# Mutating an antibody Fv against an HMA domain

The target is an HMA domain-containing protein from Lachnospiraceae.

Target sequence: MVSDSGDITFHKGDKLHIVIDGMMCGMCESHIKDAIRKAVPEAKDVTASHESGEAGFTMAEEENREVLIGKLHAAIDPLGYRIIGDIGVKH

Starting Fv, with each chain numbered sequentially: VH: QVQLQQSGSEMARPGASVKLPCKASGDSFNVYAIHWVKQRHGHGPEWIGNIYPFTEITNYAEKFKNKVTLTVDRSSRTVYMHLSRLTSEDSAVYYCTRRDNGGVLGYWGQGTSLTVSS VL: DILMTQTPLSLPVSLGDQASISCRSSQNLLSFFRFTYLEWYLQRPGQSPKLLIYKVSNRASGVPDRFSGSGSGTDFTLKISRVEAEDLGIYYCFQEFGGTGTFGGGTKLEIK

The predicted pose of the binder on its target:
Amino acid sequence: MVSDSGDITFHKGDKLHIVIDGMMCGMCESHIKDAIRKAVPEAKDVTASHESGEAGFTMAEEENREVLIGKLHAAIDPLGYRIIGDIGVKH
Amino acid sequence: QVQLQQSGSEMARPGASVKLPCKASGDSFNVYAIHWVKQRHGHGPEWIGNIYPFTEITNYAEKFKNKVTLTVDRSSRTVYMHLSRLTSEDSAVYYCTRRDNGGVLGYWGQGTSLTVSS
Amino acid sequence: DILMTQTPLSLPVSLGDQASISCRSSQNLLSFFRFTYLEWYLQRPGQSPKLLIYKVSNRASGVPDRFSGSGSGTDFTLKISRVEAEDLGIYYCFQEFGGTGTFGGGTKLEIK
Repeated sequence: MVSDSGDITFHKGDKLHIVIDGMMCGMCESHIKDAIRKAVPEAKDVTASHESGEAGFTMAEEENREVLIGKLHAAIDPLGYRIIGDIGVKH
Repeated sequence: QVQLQQSGSEMARPGASVKLPCKASGDSFNVYAIHWVKQRHGHGPEWIGNIYPFTEITNYAEKFKNKVTLTVDRSSRTVYMHLSRLTSEDSAVYYCTRRDNGGVLGYWGQGTSLTVSS
Repeated sequence: DILMTQTPLSLPVSLGDQASISCRSSQNLLSFFRFTYLEWYLQRPGQSPKLLIYKVSNRASGVPDRFSGSGSGTDFTLKISRVEAEDLGIYYCFQEFGGTGTFGGGTKLEIK
């Protein structure tokens, strides 16, 4: 288990783990990382891997769980990717 | 449990405007876009546009950019589709729909039947 | 905008027949991705559309294995190996490439 799914808040320092369907190459990784930075300008250590189908970043500030996930969907979905499952905190 | 509740019927006169609600129950209101689909009697569905409830970012099909405006009232968990300058061509059933966490349009409202007549 | 063209518009069949429905897009849906978010829906009278197939070939939960999807690029096909009465209705393809969506014009599957 990657996160405490009962917590309504992502906390400063939380390492988020995002499963993304549709990433097929290094260019896709750059698109996903740019989208994350646009949606969460304060995000640290932004990563994306088409081989694992995962992206992630470290929270620089506290934020409401649904608000943050909604920002990510609004930035990523129009590019043709799909965020799959819940977004969790990696410990 | 996610449900999308729409009004059953709406009546309007040509030239008027109407505001169609889609009230979401269940979790994740701020997460997923609400999409809207038009279906005239005897015709196939047409994708109108969507809105992301928290950011209020909207996307519209070209055909609907000057006809439709999507808005949200987050406190009531309701998305509204505003239709302007109504004509008989706007008479249709309008569905709201949302993707599930598997990435598919798995939640559909029952549709609102709009009748535009004099 | 991407146009989705379905053929045939009407497909009369006998129960037990195989049925094949084509959907063609005005643009290649695979230029930068291995996966294409191309979906198939069935709409029965008085109901909202119901998802059958997603990502070209994946059956949605509860969809019988007699339904199959295939295709790539601009050309996509839905097949029903043995049509049953519950399969009657109008079939639509759908894509949401680039953030806006388009439905095909529909194919009515009906008993002759």

All structures here are predicted, and every verdict on binding is computed from them rather than measured.

1. Heavy V31→I, in CDR-H1, is predicted to be harmless but brings no gain. Valine rests against the target's helical residues E66, I69 and H73, and isoleucine meets the same three. Both side chains are nonpolar and beta-branched, and the extra carbon finds no new partner. The starting design remains the parent sequence.

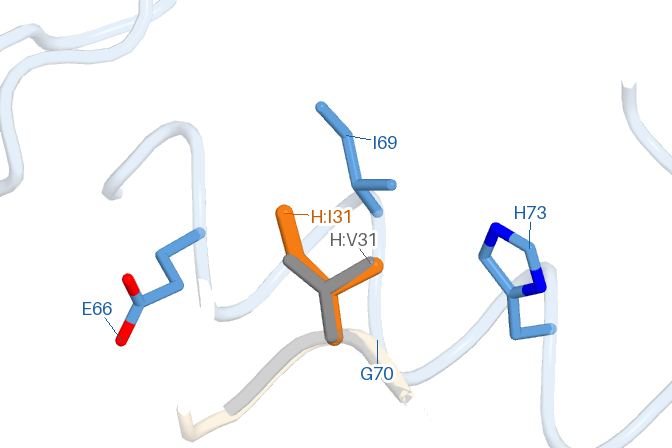
Heavy V31→I beside target E66, I69, G70 and H73, with the old side chain gray, the new one orange and target residues blue. The close-ups each come from a single predicted structure, whose polar contacts are dashed; only those that persist from model to model count as bonds in the text.

2. With heavy D27→N and heavy F29→H, both in CDR-H1, the candidate is predicted to bind worse. The original residues only graze target E66, so their contacts explain little, and the candidate cannot be placed reliably on the target. F29 may help support the loop from within, but the two mutations are not tested separately. Neither is kept.

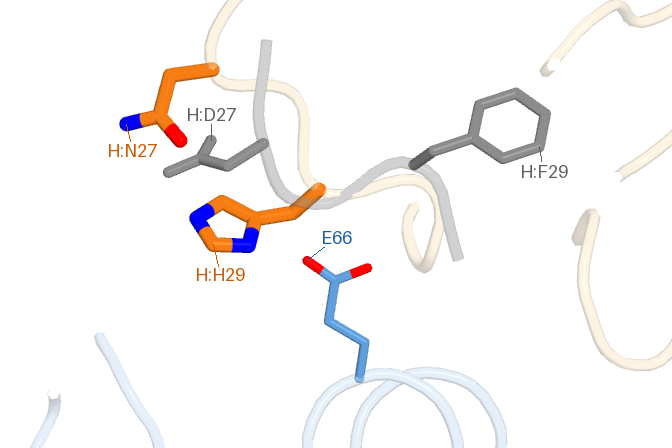
Heavy D27→N and F29→H near target E66, overlaid on the parent's pose.

3. Heavy S28→L and heavy V31→L, again in CDR-H1, are together computed to be strongly unfavorable. In the parent sequence, S28 makes a backbone hydrogen bond to target E66, and V31 lies against E66, I69 and H73. The model finds no dependable arrangement for the candidate. Since position 31 accepts isoleucine, added size there is an unlikely explanation by itself; leucine's different branching or the new bulk at 28 could be responsible. Both are discarded.

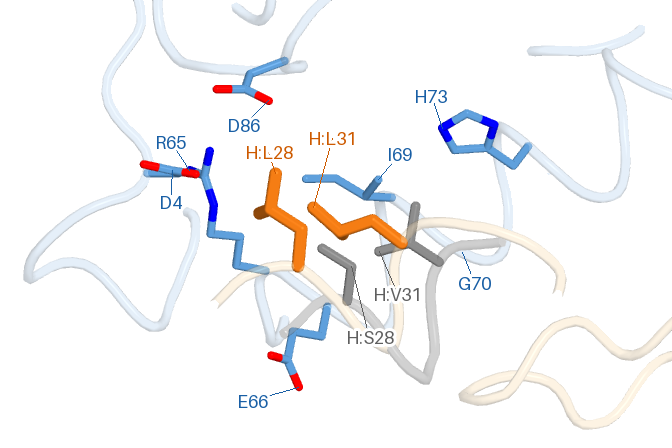
Heavy S28→L and V31→L with target R65, E66, I69, G70 and H73.

4. A candidate combining heavy S28→G, heavy N101→Y in CDR-H3 and light F35→I in CDR-L1 is far less likely to bind, by the model. The mutations disturb three parts of the interface: S28's hydrogen bond to target E66, N101's backbone pairing with target G85, and F35's contact with target G22 and M24. The resulting complex is too uncertain to show which matters most, and the parent sequence stands.

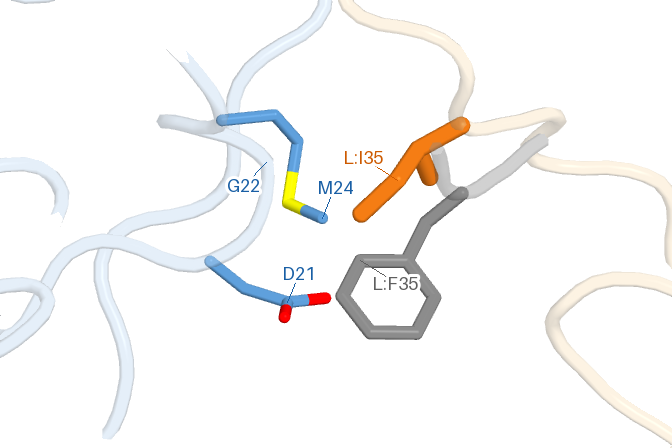
Light F35→I next to target D21, G22 and M24.

5. Heavy F54→Y, in CDR-H2, is predicted to be helpful. Tyrosine keeps the ring against target V67 and K71, while elsewhere light F32 loses contact with target M27. A hydroxyl may suit a surface bordered by a charged lysine, although no new hydrogen bond appears to account for the gain. This candidate becomes the parent sequence.

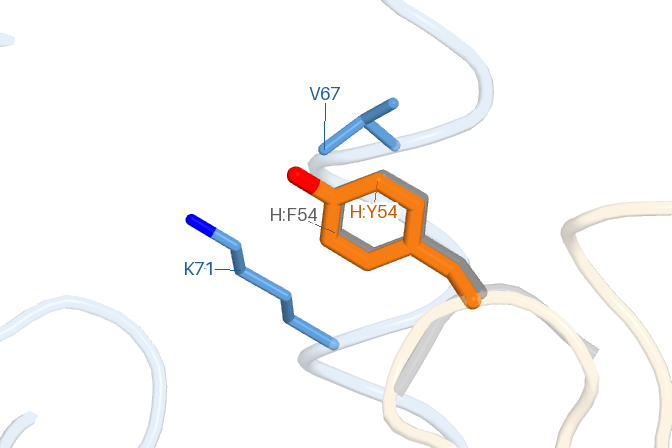
Heavy F54→Y against target V67 and K71.

6. Light F35→Y, in CDR-L1, is computed to be neutral. In the current parent sequence, phenylalanine touches target G22. Tyrosine reaches M24 as well, and light F33 picks up target H31. These added contacts bring no predicted advantage, which suggests that more aromatic coverage of this loop is worth little. F35 is retained.

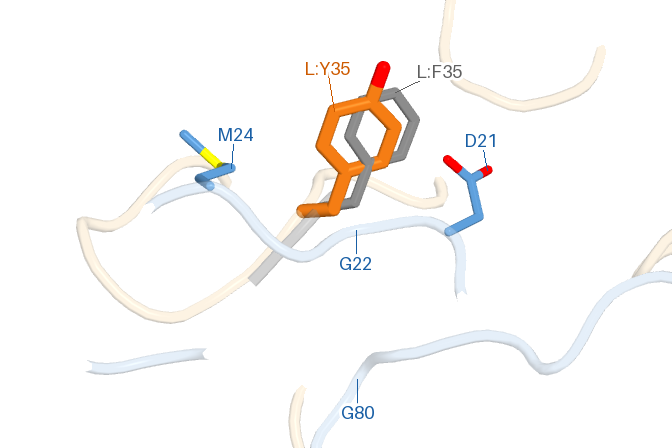
Light F35→Y near target D21, G22, M24 and G80.

7. Pairing heavy Y32→T in CDR-H1 with light Y37→K in CDR-L1 is predicted to be very harmful. Heavy Y32 leans on target H73, while light Y37 hydrogen-bonds to target D21 and covers G80, Y81 and R82. Both rings are now gone, and no reliable binding mode emerges. Threonine may be too short to reach H73, and lysine, though complementary to D21, would bring positive charge close to R82. The pair is dropped.

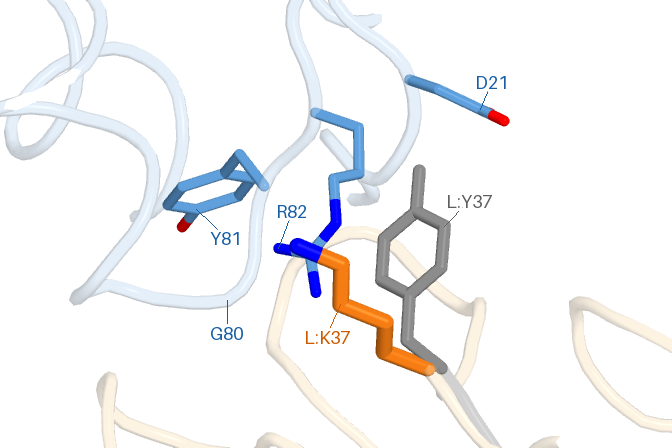
Light Y37→K with target D21, G80, Y81 and R82, overlaid on the parent's pose.

8. The CDR-H2 mutations heavy Y52→R and heavy T55→Q give a candidate predicted to bind much worse. Y52 normally lies on target H73 and A74, and T55 on K71 and A74. The candidate's position on the target is unresolved. Long, flexible polar side chains plausibly fit the small alanine less well than a ring and a compact threonine do, and arginine adds positive charge near K71. The parent sequence is unchanged.

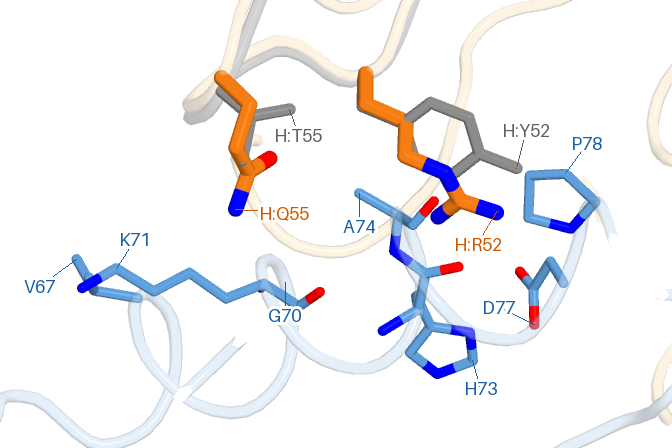
Heavy Y52→R and T55→Q along target K71, H73, A74, D77 and P78, overlaid on the parent's pose.

9. Heavy Y52→D in CDR-H2, heavy G102→Y in CDR-H3 and light R34→H in CDR-L1 are jointly computed to be highly unfavorable. Aspartate removes the ring from target H73 and A74, tyrosine adds bulk where glycine just brushes target I84, and histidine may be too short to keep R34's hydrogen bond to the backbone of target L79. With no trustworthy complex to inspect, any of these could contribute. None is carried forward.

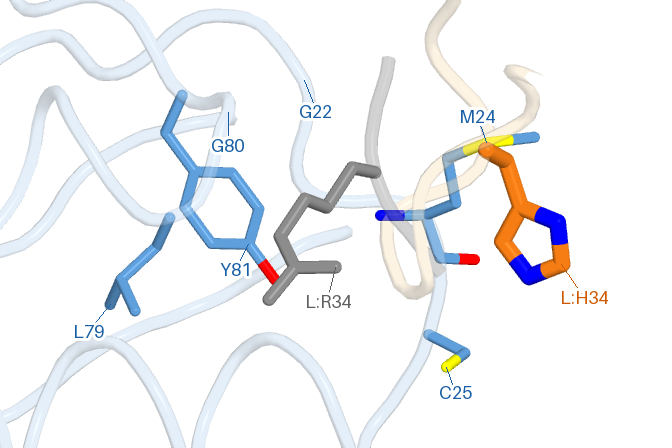
Light R34→H near target G22, M24, L79, G80 and Y81, overlaid on the parent's pose.

10. With light F35→N and light Y37→F, both in CDR-L1, the candidate is more likely to bind, by the model. The hydrogen bond to target D21 changes hands. Position 37 loses its hydroxyl but keeps a ring, now against D21, G22 and R82, while position 35 trades its contact with G22 for a hydrogen bond to D21. Asparagine's amide is a natural donor for a carboxylate, and this division of labor may explain the gain. Both mutations enter the parent sequence.

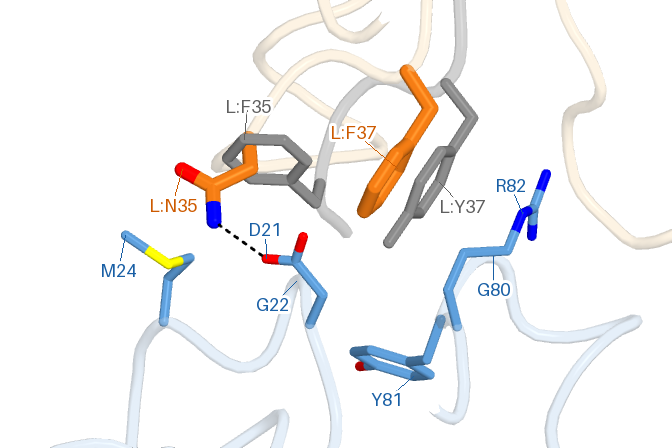
Light F35→N and Y37→F around target D21, G22, G80 and R82.

11. Light F37→K in CDR-L1 together with light G99→Y in CDR-L3 is predicted to be severely harmful. F37 covers target D21, G22 and R82, and G99 pairs its backbone with that of target P78, a close approach that a large side chain could obstruct. The candidate settles into no convincing position. As in candidate 7, lysine at 37 accompanies a large predicted loss, but again a second mutation clouds the cause. Both are set aside.

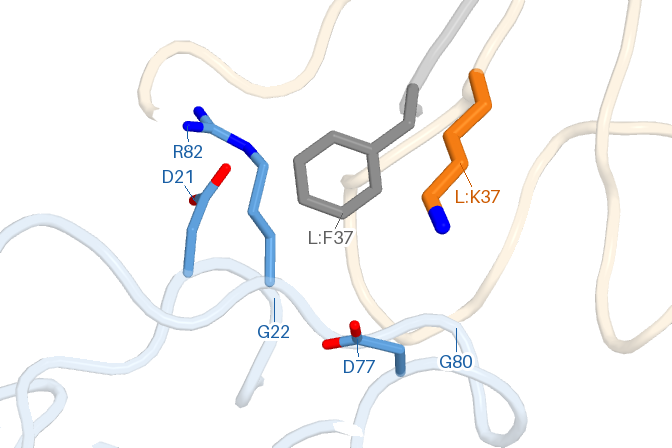
Light F37→K among target D21, G22, D77, G80 and R82.

12. Heavy N30→L, in CDR-H1, is computed to be favorable. Both residues touch target E66, so the contacts offer no clear explanation. Leucine may sit more comfortably along the nonpolar stem of the glutamate than an amide that makes no hydrogen bond to it. L30 joins the parent sequence.

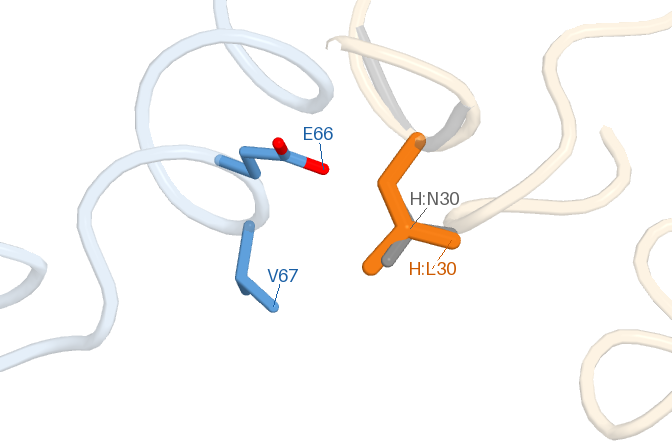
Heavy N30→L beside target E66 and V67.

13. The candidate carrying heavy R99→I in CDR-H3, light A60→Y in CDR-L2 and light G98→F in CDR-L3 is predicted to bind better. R99 presses against target R82, bringing two positive charges together, whereas isoleucine is uncharged and only skims H73 and D77. Light position 60 has no lasting target contact in either form, and F98 lightly touches P78 and L79. Elsewhere, light F33 gains target Y81, light R34 gains contact and a backbone hydrogen bond with G22, and light K55 sits less snugly against D21. Relief of repulsion is a plausible reason for the gain, though no candidate isolates it. All three pass into the parent sequence.

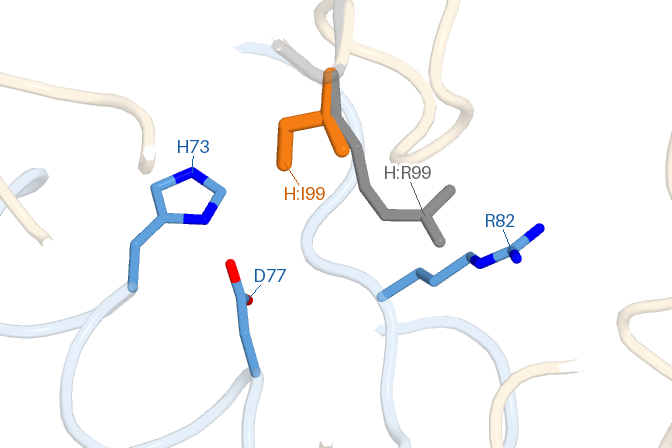
Heavy R99→I with target H73, D77 and R82.

14. By the model, heavy G102→D in CDR-H3 makes binding far less likely. Glycine skirts target R82, I83 and I84; aspartate still grazes R82 and I84 but forms no salt bridge with the arginine. Light R34 also loses its contact with target G22 and its hydrogen bonds to the backbones of G22 and M23. Since tyrosine here also belongs to a poorly predicted candidate, the loop may need glycine's small size or flexibility. G102 stays.

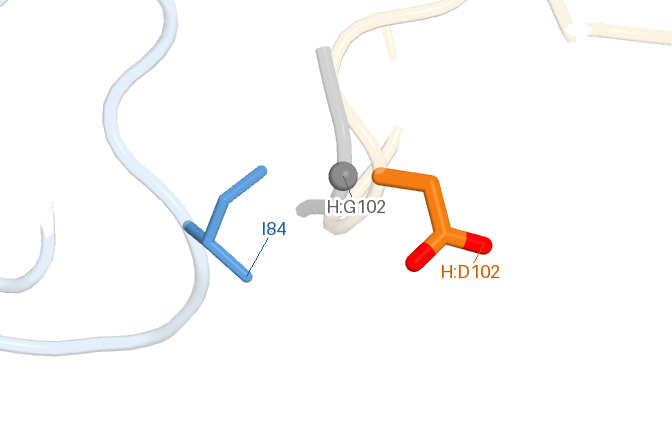
Heavy G102→D next to target I84.

15. Heavy N101→W, in CDR-H3, is predicted to be harmful. Tryptophan lies against target G85 and D86, but position 101 no longer pairs its backbone with G85, and heavy G103 loses its backbone hydrogen bond to target R82. The large ring probably shifts the loop, and its added surface does not appear to repay those bonds. The parent sequence keeps N101.

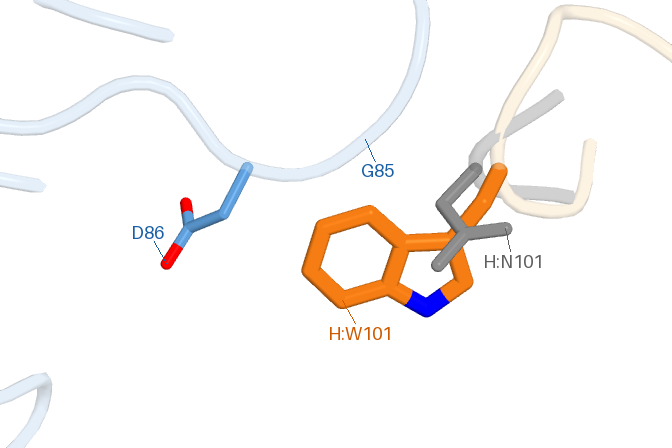
Heavy N101→W against target G85 and D86.

The best design is candidate 13, which is predicted to bind far better than the starting Fv and has a confidently modelled interface. It carries heavy N30→L, F54→Y and R99→I, and light F35→N, Y37→F, A60→Y and G98→F.

Final sequence: VH: QVQLQQSGSEMARPGASVKLPCKASGDSFLVYAIHWVKQRHGHGPEWIGNIYPYTEITNYAEKFKNKVTLTVDRSSRTVYMHLSRLTSEDSAVYYCTRIDNGGVLGYWGQGTSLTVSS VL: DILMTQTPLSLPVSLGDQASISCRSSQNLLSFFRNTFLEWYLQRPGQSPKLLIYKVSNRYSGVPDRFSGSGSGTDFTLKISRVEAEDLGIYYCFQEFFGTGTFGGGTKLEIK

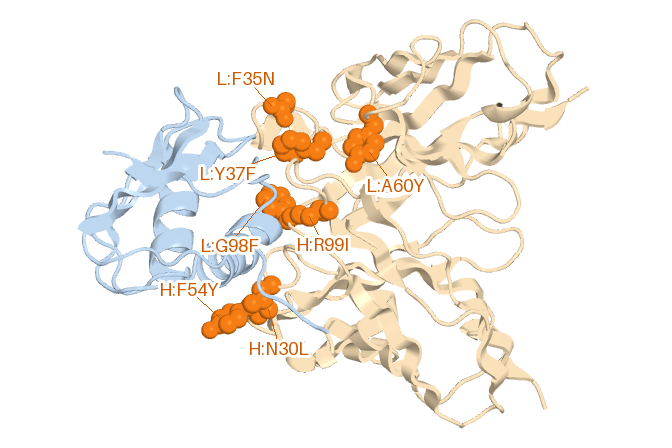
The final complex, with the target pale blue, the binder pale orange and side chains that differ from the start as orange spheres.

Along the target's helix from E66 to P78, the predictions favor aromatic and compact side chains. Heavy Y32 meets H73, heavy Y52 spans H73, A74, D77 and P78, and heavy Y54 and T55 cover V67, K71 and A74. Heavy position 31 takes valine or isoleucine, and position 30 prefers leucine to asparagine.

Around target D21 and R82, the predictions favor matched polar partners beside a ring. Light N35 hydrogen-bonds to D21, light K55 forms a salt bridge with it, light E39 pairs with R82, and light F37 lies against both. Light F33 covers target G80 and Y81, and an uncharged heavy position 99 avoids repelling R82.

The remaining anchors involve the target's backbone: heavy N101 with G85, heavy G103 with R82, light G99 with P78, and light R34 with G22, M23 and H50. The predictions favor preserving these bonds and avoiding tryptophan at heavy 101 or aspartate at heavy 102. Lysine at light 37 and charged replacements for heavy Y52 also look risky, although that evidence comes only from combined mutations.